Shaping a minibinder against a guanylate kinase-like domain

A surface that mixes hydrophobic patches, charged helices and exposed loop backbone poses a chemical problem: a binder must cover the greasy parts while compensating the polar groups it takes out of water. Such was the site on this target, a guanylate kinase-like domain-containing protein from candidate-phyla bacteria.

Target sequence: MNTNSVVVLVGPSGVGKDTLIDLIVARSEYCRFPVYTTRLVRDGEIDGVHYNFISHTHFAQLFDNNSLLERFEVEGNFYGLCLDDLKIALAKNKKLITHMSIEGLVKLKESGVKLTSIWIQSPYPGAVMKRLRKRGLSEKEIVTRINHESTEEKFESLFDHTIVNHDYQQEQVAISIINFLNKK

Starting 70-residue minibinder: MSSSLTDEQKERLKNIMLKIFGPEAEENYEFDEEEGSLIYIRKTKDKITYFVFFIDDDGGVMAEVYVEEL

Every structure and every verdict on binding here came from computation, not from experiment. Each mutant was built on the best design so far, called the working design, and compared with it. Mutated residues always belong to the binder, and the partners they touch to the target.

Mutant 1. Phenylalanine went in place of Glu35, methionine in place of Phe51 and valine in place of Ala63. The loop glutamate had formed a salt bridge with Arg131, while both strand residues touched Phe155. The modelled interface deteriorated. Phe35 lay against Arg131 and Arg135 but could not pair with their charges, and the binder's Ile20 and Phe53 left Phe155; either loss may have mattered.

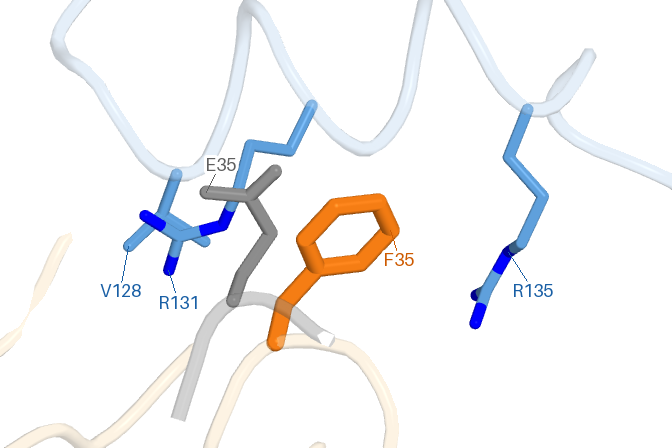
Phenylalanine in place of Glu35 near Arg131 and Arg135, with the old side chain gray, the new one orange and target residues blue. These views use one predicted model apiece and draw its polar contacts as dashes; the discussion ignores those that don't recur across predictions.

Mutant 2. The third strand received tryptophan in place of Tyr50, which had touched Met129 and Leu132, and tyrosine in place of Phe51, which had touched Phe155. Superior by the score, this became the working design. Trp50 reached Leu137, while the new tyrosine kept Phe155 and hydrogen-bonded to Glu156. The broader ring, the added hydroxyl or both may have helped.

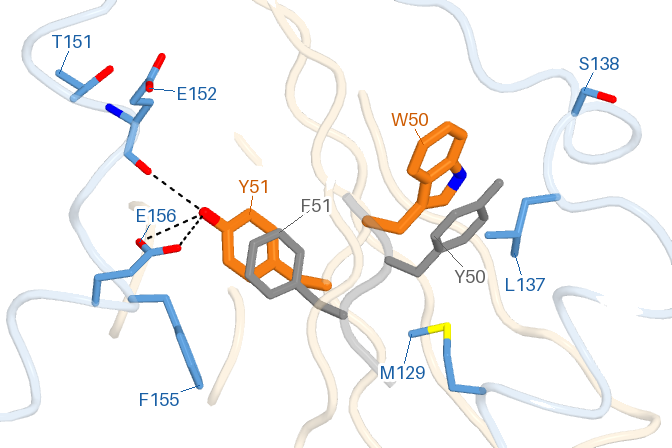
Tryptophan in place of Tyr50 and tyrosine in place of Phe51, with target Leu137, Phe155 and Glu156.

Mutant 3. Phenylalanine was tried in place of Asn28, a loop residue with little contact, and isoleucine in place of Glu30, which had paired with Lys140 and touched Ile142. The score was essentially unchanged, and neither mutation was kept. Both new side chains met Arg145 and its neighbours, perhaps only offsetting the lost salt bridge.

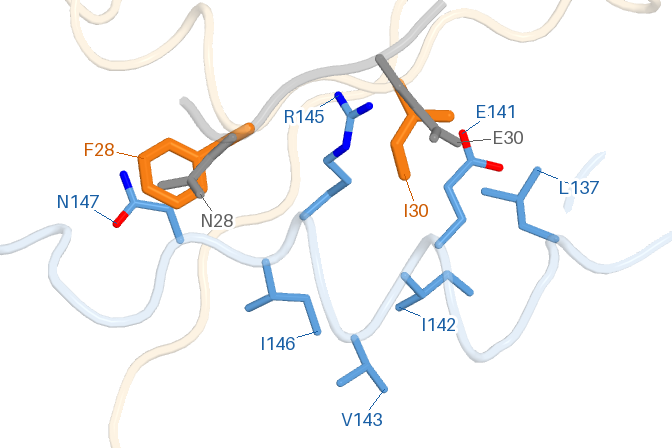
Phenylalanine in place of Asn28 and isoleucine in place of Glu30, with target Ile142 and Arg145.

Mutant 4. This carried valine in place of Ile20, tyrosine in place of Phe54 and arginine in place of Asp58. Helical Ile20 had touched Lys154, Phe155 and Leu158; Phe54 had touched Val128; and loop Asp58 had met Phe72 and the Glu73 backbone. The modelled interface improved, and all three joined the working design. Val20 retained Phe155 and Leu158, and Tyr54 hydrogen-bonded to Ser13. Arg58 lay against the target's Tyr51 and Tyr79, hydrogen-bonding to the former and to the His99 backbone. Arginine's flat, donor-rich tip plausibly suited this aromatic patch, though its contribution was not isolated.

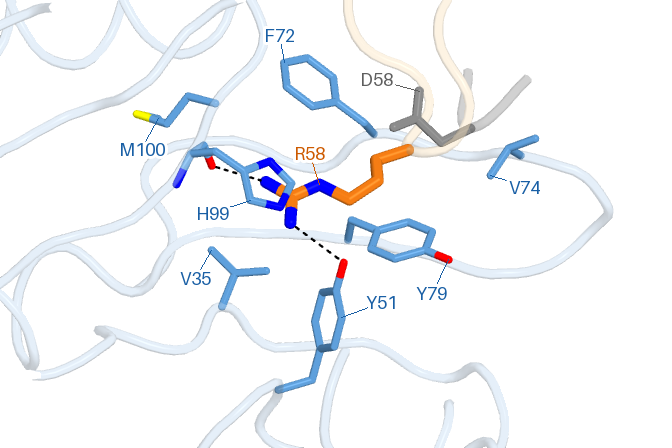
Arginine in place of Asp58, with target Tyr51, Tyr79 and His99.

Mutant 5. The mutations were histidine in place of Arg12, leucine in place of Arg42 and valine in place of Asp57. Only Arg12, on the first helix, had held a firm contact, a salt bridge to Glu103. The result was far inferior by the score. His12 made just a hydrogen bond there, and Val57 found no lasting partner. Leu42 gained packing around Thr151, apparently too little to compensate.

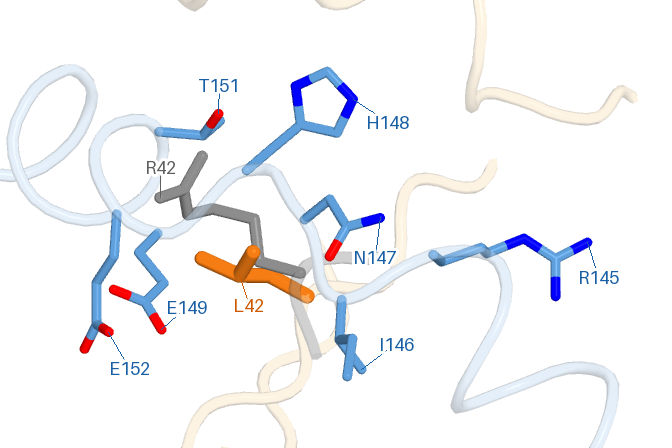
Leucine in place of Arg42, with target His148, Thr151 and Glu152.

Mutant 6. Aspartate went in place of Glu35, serine in place of Lys43 and asparagine in place of Val61. The first two had paired with Arg131 and Glu139, respectively, while Val61 bonded to the backbone of Ile102 and Glu103. The modelled interface deteriorated sharply. The binder could not be placed reliably, so blaming disrupted salt bridges would be conjecture.

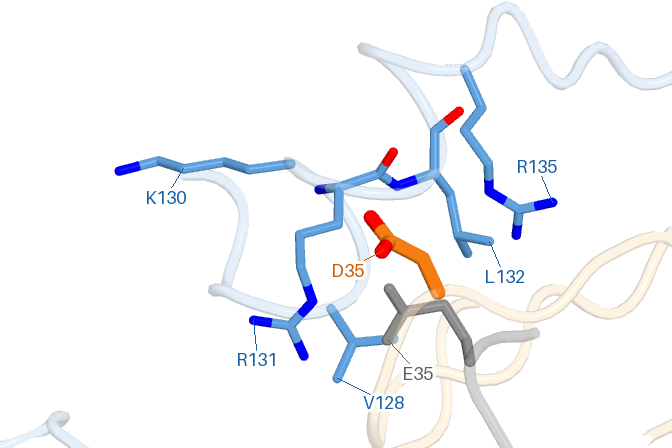
Aspartate in place of Glu35, overlaid on the earlier design's pose, with target Arg131 and Leu132.

Mutant 7. Arginine was put in place of Lys19, Glu27 and Gly59. Lys19 had touched Val106 and paired with Glu110; the others had only grazed the target. By the score, this mutant was inferior. Arg19 preserved the lysine's contacts and Arg59 reached His99, but the binder's Ile41 and Lys43 lost their interactions with Glu139, which may have outweighed that gain.

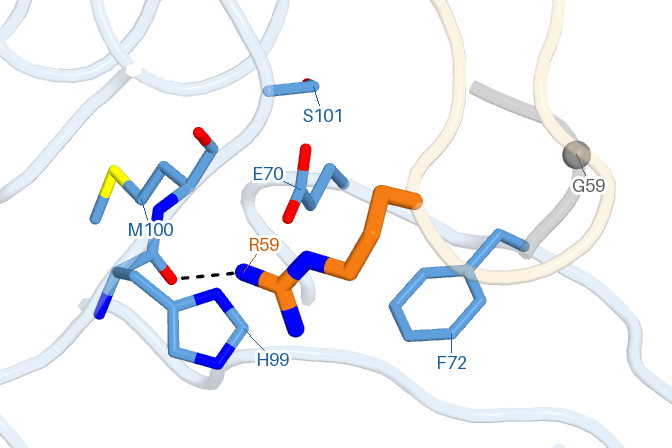
Arginine in place of Gly59, with the old binder overlaid on the new pose, near target His99 and Ser101.

Mutant 8. Methionine stood in place of Glu27, valine in place of Ser37 and arginine in place of Tyr54. The first two had been marginal, whereas Tyr54 had hydrogen-bonded to Ser13. A large deterioration of the modelled interface followed. None of the new side chains engaged firmly, and the lost bonds to Ser13 were one likely cost.

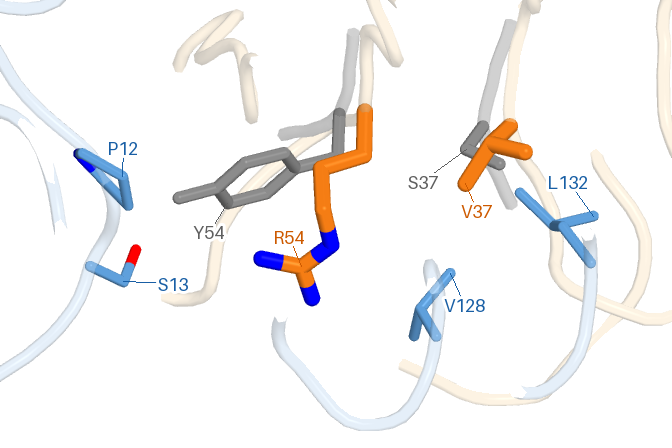
Arginine in place of Tyr54 and valine in place of Ser37, with target Ser13 and Val128.

Mutant 9. This combined glutamate in place of Ile39, serine in place of Arg42 and threonine in place of Gly60. Only Ile39, on the second strand, had packed firmly, against Leu132 and Ile142. It proved far inferior by the score. Glu39 paired with Arg135 and Arg145, and the binder shifted, suggesting that new salt bridges did not make up for the disturbed hydrophobic fit.

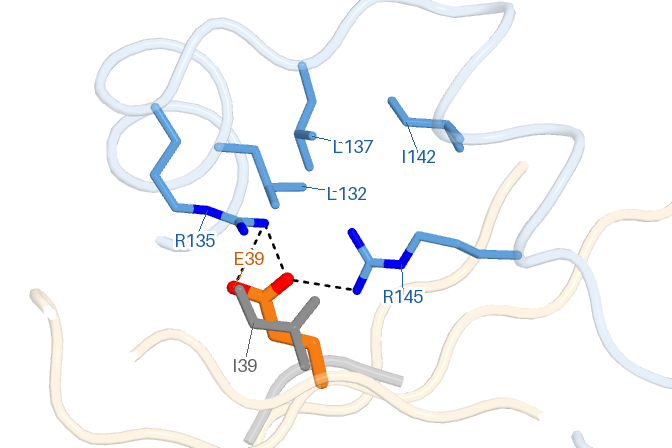
Glutamate in place of Ile39, with target Leu132, Arg135, Ile142 and Arg145.

Mutant 10. Lysine went in place of the unengaged Arg42, and asparagine in place of Met62, which had nestled among Val10, Gly11, Pro12, Ser101, Ile102 and Trp119. The modelled interface held about level, and the working design stayed as it was. Asn62 hydrogen-bonded to the Gly11 backbone and Lys42 paired with Glu153, so polar gains may have balanced lost packing.

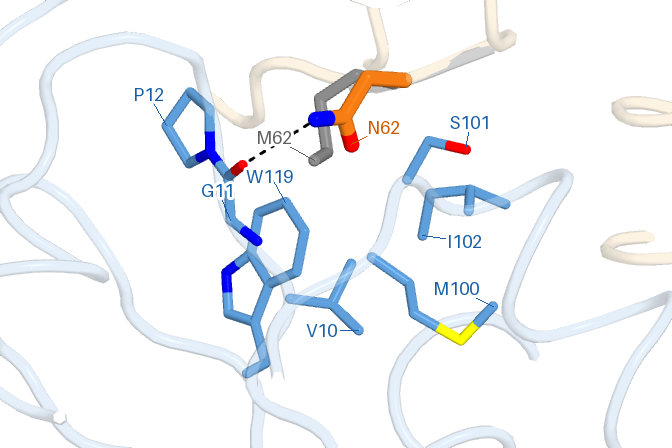
Asparagine in place of Met62, with target Gly11, Ser101 and Trp119.

Mutant 11. Isoleucine was tried in place of the peripheral Tyr29, leucine in place of Glu64 and arginine in place of Tyr66. On the fourth strand, Glu64 had hydrogen-bonded to the backbone of Ala127, Val128 and Met129, while Tyr66 touched Pro125, Met129 and Arg133. The score marked this mutant as far inferior. Leu64 touched Pro12 and Val128, and Arg66 kept only Met129. Glutamate had probably capped the exposed amide groups at the start of a target helix, which leucine cannot do.

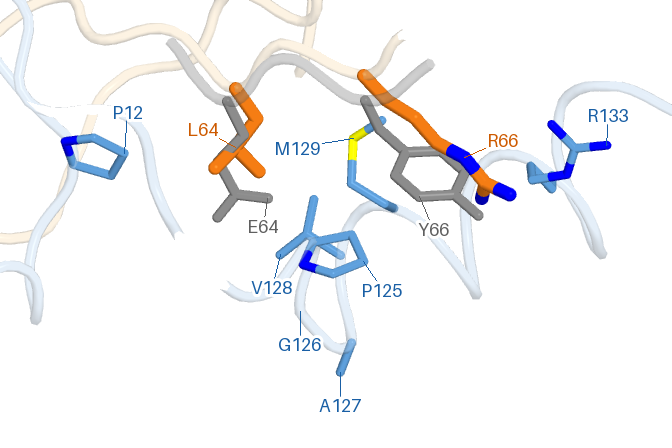
Leucine in place of Glu64 and arginine in place of Tyr66, with target Ala127, Val128 and Met129.

Mutant 12. Aspartate went in place of Arg58, which had rested on the target's tyrosines, and asparagine in place of Glu64, which had bonded to that helix start. The modelled interface deteriorated. In a shifted pose, Asp58 returned to Phe72 and Glu73, while Asn64 had no stable partner. Polarity alone seemed insufficient at position 64, asparagine being shorter and uncharged.

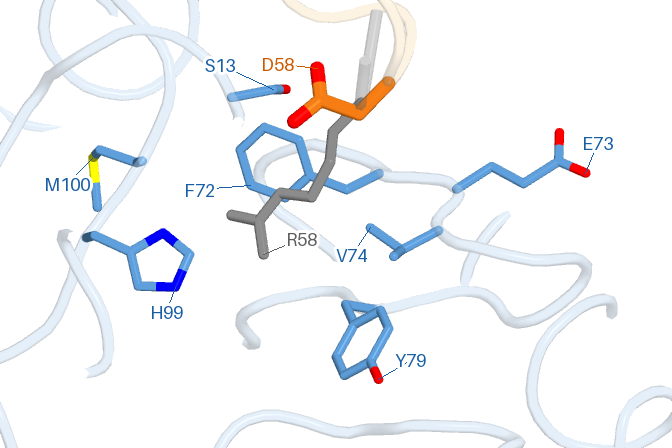
Aspartate in place of Arg58, with target Phe72, Glu73 and Tyr79.

Mutant 13. This had methionine in place of Arg58 and lysine in place of Val61, whose partners had included the backbone of His99 and of Ile102, respectively. It was far inferior by the score. No trustworthy pose emerged to explain why, although methionine lacks arginine's side-chain hydrogen-bond donors.

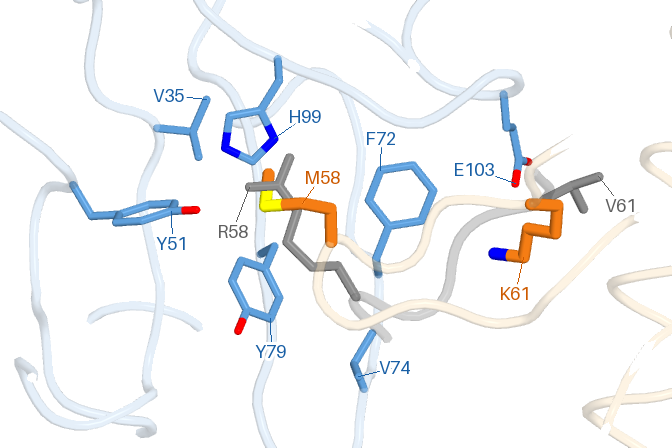
Methionine in place of Arg58 and lysine in place of Val61, with target Tyr79, His99 and Glu103.

Mutant 14. Phenylalanine stood in place of Arg58, tryptophan in place of Ala63 and threonine in place of Glu64. The originals had met the tyrosine patch, Phe155 and the helix start, respectively. The modelled interface deteriorated greatly. The binder's placement was uncertain, leaving lost hydrogen bonds and crowding by tryptophan as possibilities only.

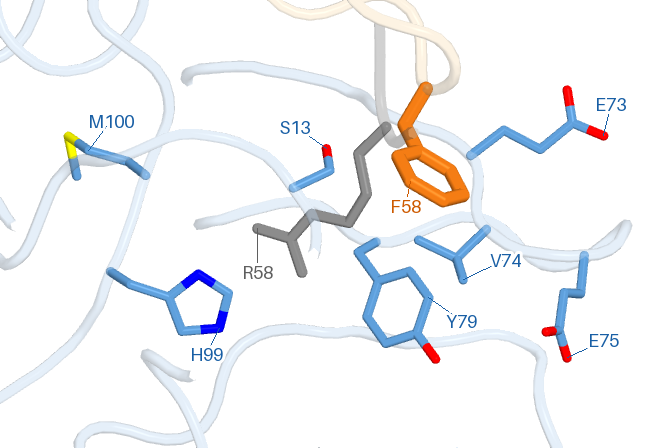
Phenylalanine in place of Arg58, with target Val74, Tyr79 and His99.

Mutant 15. Arginine went in place of Glu35, the partner of Arg131, and isoleucine in place of Val61, which had held Ile102 and Glu103. This pair was inferior by the score. Ile61 kept the valine's contacts, but Arg35 brought positive charge close to Arg131 and the binder moved, making repulsion the likelier cause.

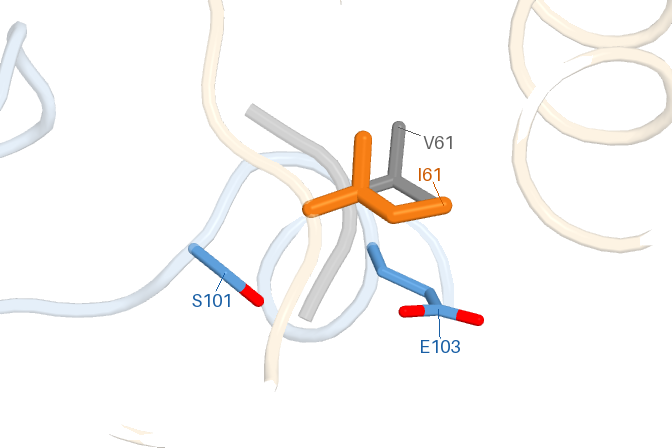
Isoleucine in place of Val61, with target Ser101 and Glu103.

Mutant 16. The fourth strand took isoleucine in place of Ala63, which had touched Phe155, and methionine in place of Glu64, the apparent helix cap. The modelled interface deteriorated markedly. Ile63 added Ile102 and Trp119, but Met64 touched only Pro12. The extra packing apparently could not replace the hydrogen bonds to the target's backbone.

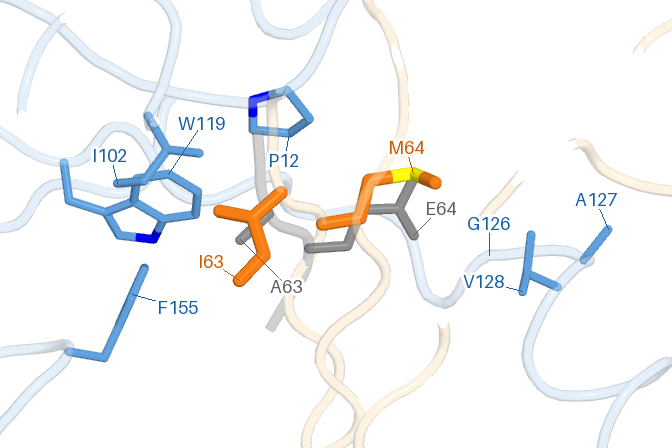
Isoleucine in place of Ala63 and methionine in place of Glu64, with target Pro12, Trp119 and Phe155.

Mutant 17. Isoleucine was put in place of Val20, which had touched Phe155 and Leu158, and tyrosine in place of Glu64 at the helix start. The mutant was far inferior by the score. Ile20 regained Lys154, while Tyr64 lay on Pro12 without the glutamate's hydrogen bonds, again pointing to position 64.

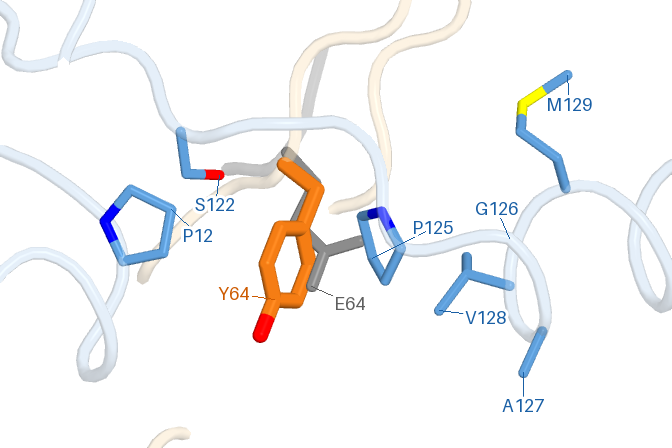
Tyrosine in place of Glu64, with target Pro12, Ala127 and Val128.

The best design overall was mutant 4, which carried Val20, Tyr54 and Arg58 together with Trp50 and Tyr51 from mutant 2. It was far superior to the start by the score, and its interface was predicted with confidence.

Final sequence: MSSSLTDEQKERLKNIMLKVFGPEAEENYEFDEEEGSLIYIRKTKDKITWYVFYIDDRGGVMAEVYVEEL

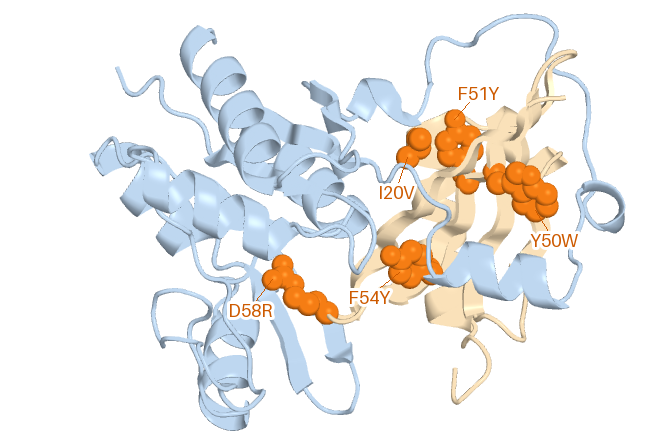
The final complex, with the target pale blue, the binder pale orange and side chains that differ from the start as orange spheres.

The predictions favored side chains that hydrogen-bonded to the target's backbone: glutamate at binder position 64 for Ala127 through Met129, arginine at 58 for His99 and the nearby tyrosines, and tyrosine at 54 for Ser13. Around these they favored hydrophobic packing, with binder Val20, Phe21, Tyr51 and a small Ala63 on target Phe155, binder Ile39 on Leu132 and Ile142, and binder Trp50 on Leu137. The binder's Val61 supplied backbone pairing, and its Arg12, Glu35 and Lys43 matched the charges of target Glu103, Arg131 and Glu139. Position 62 accepted asparagine, at least alongside lysine at 42.

The predictions disfavored every tested replacement of the binder's Glu64, Arg58, Glu35, Val61 or Ala63, as well as a charge at 39. Because mutations always came in groups, these preferences remain inferences, but extra bulk generally failed to repay the loss of a well-placed hydrogen bond or salt bridge.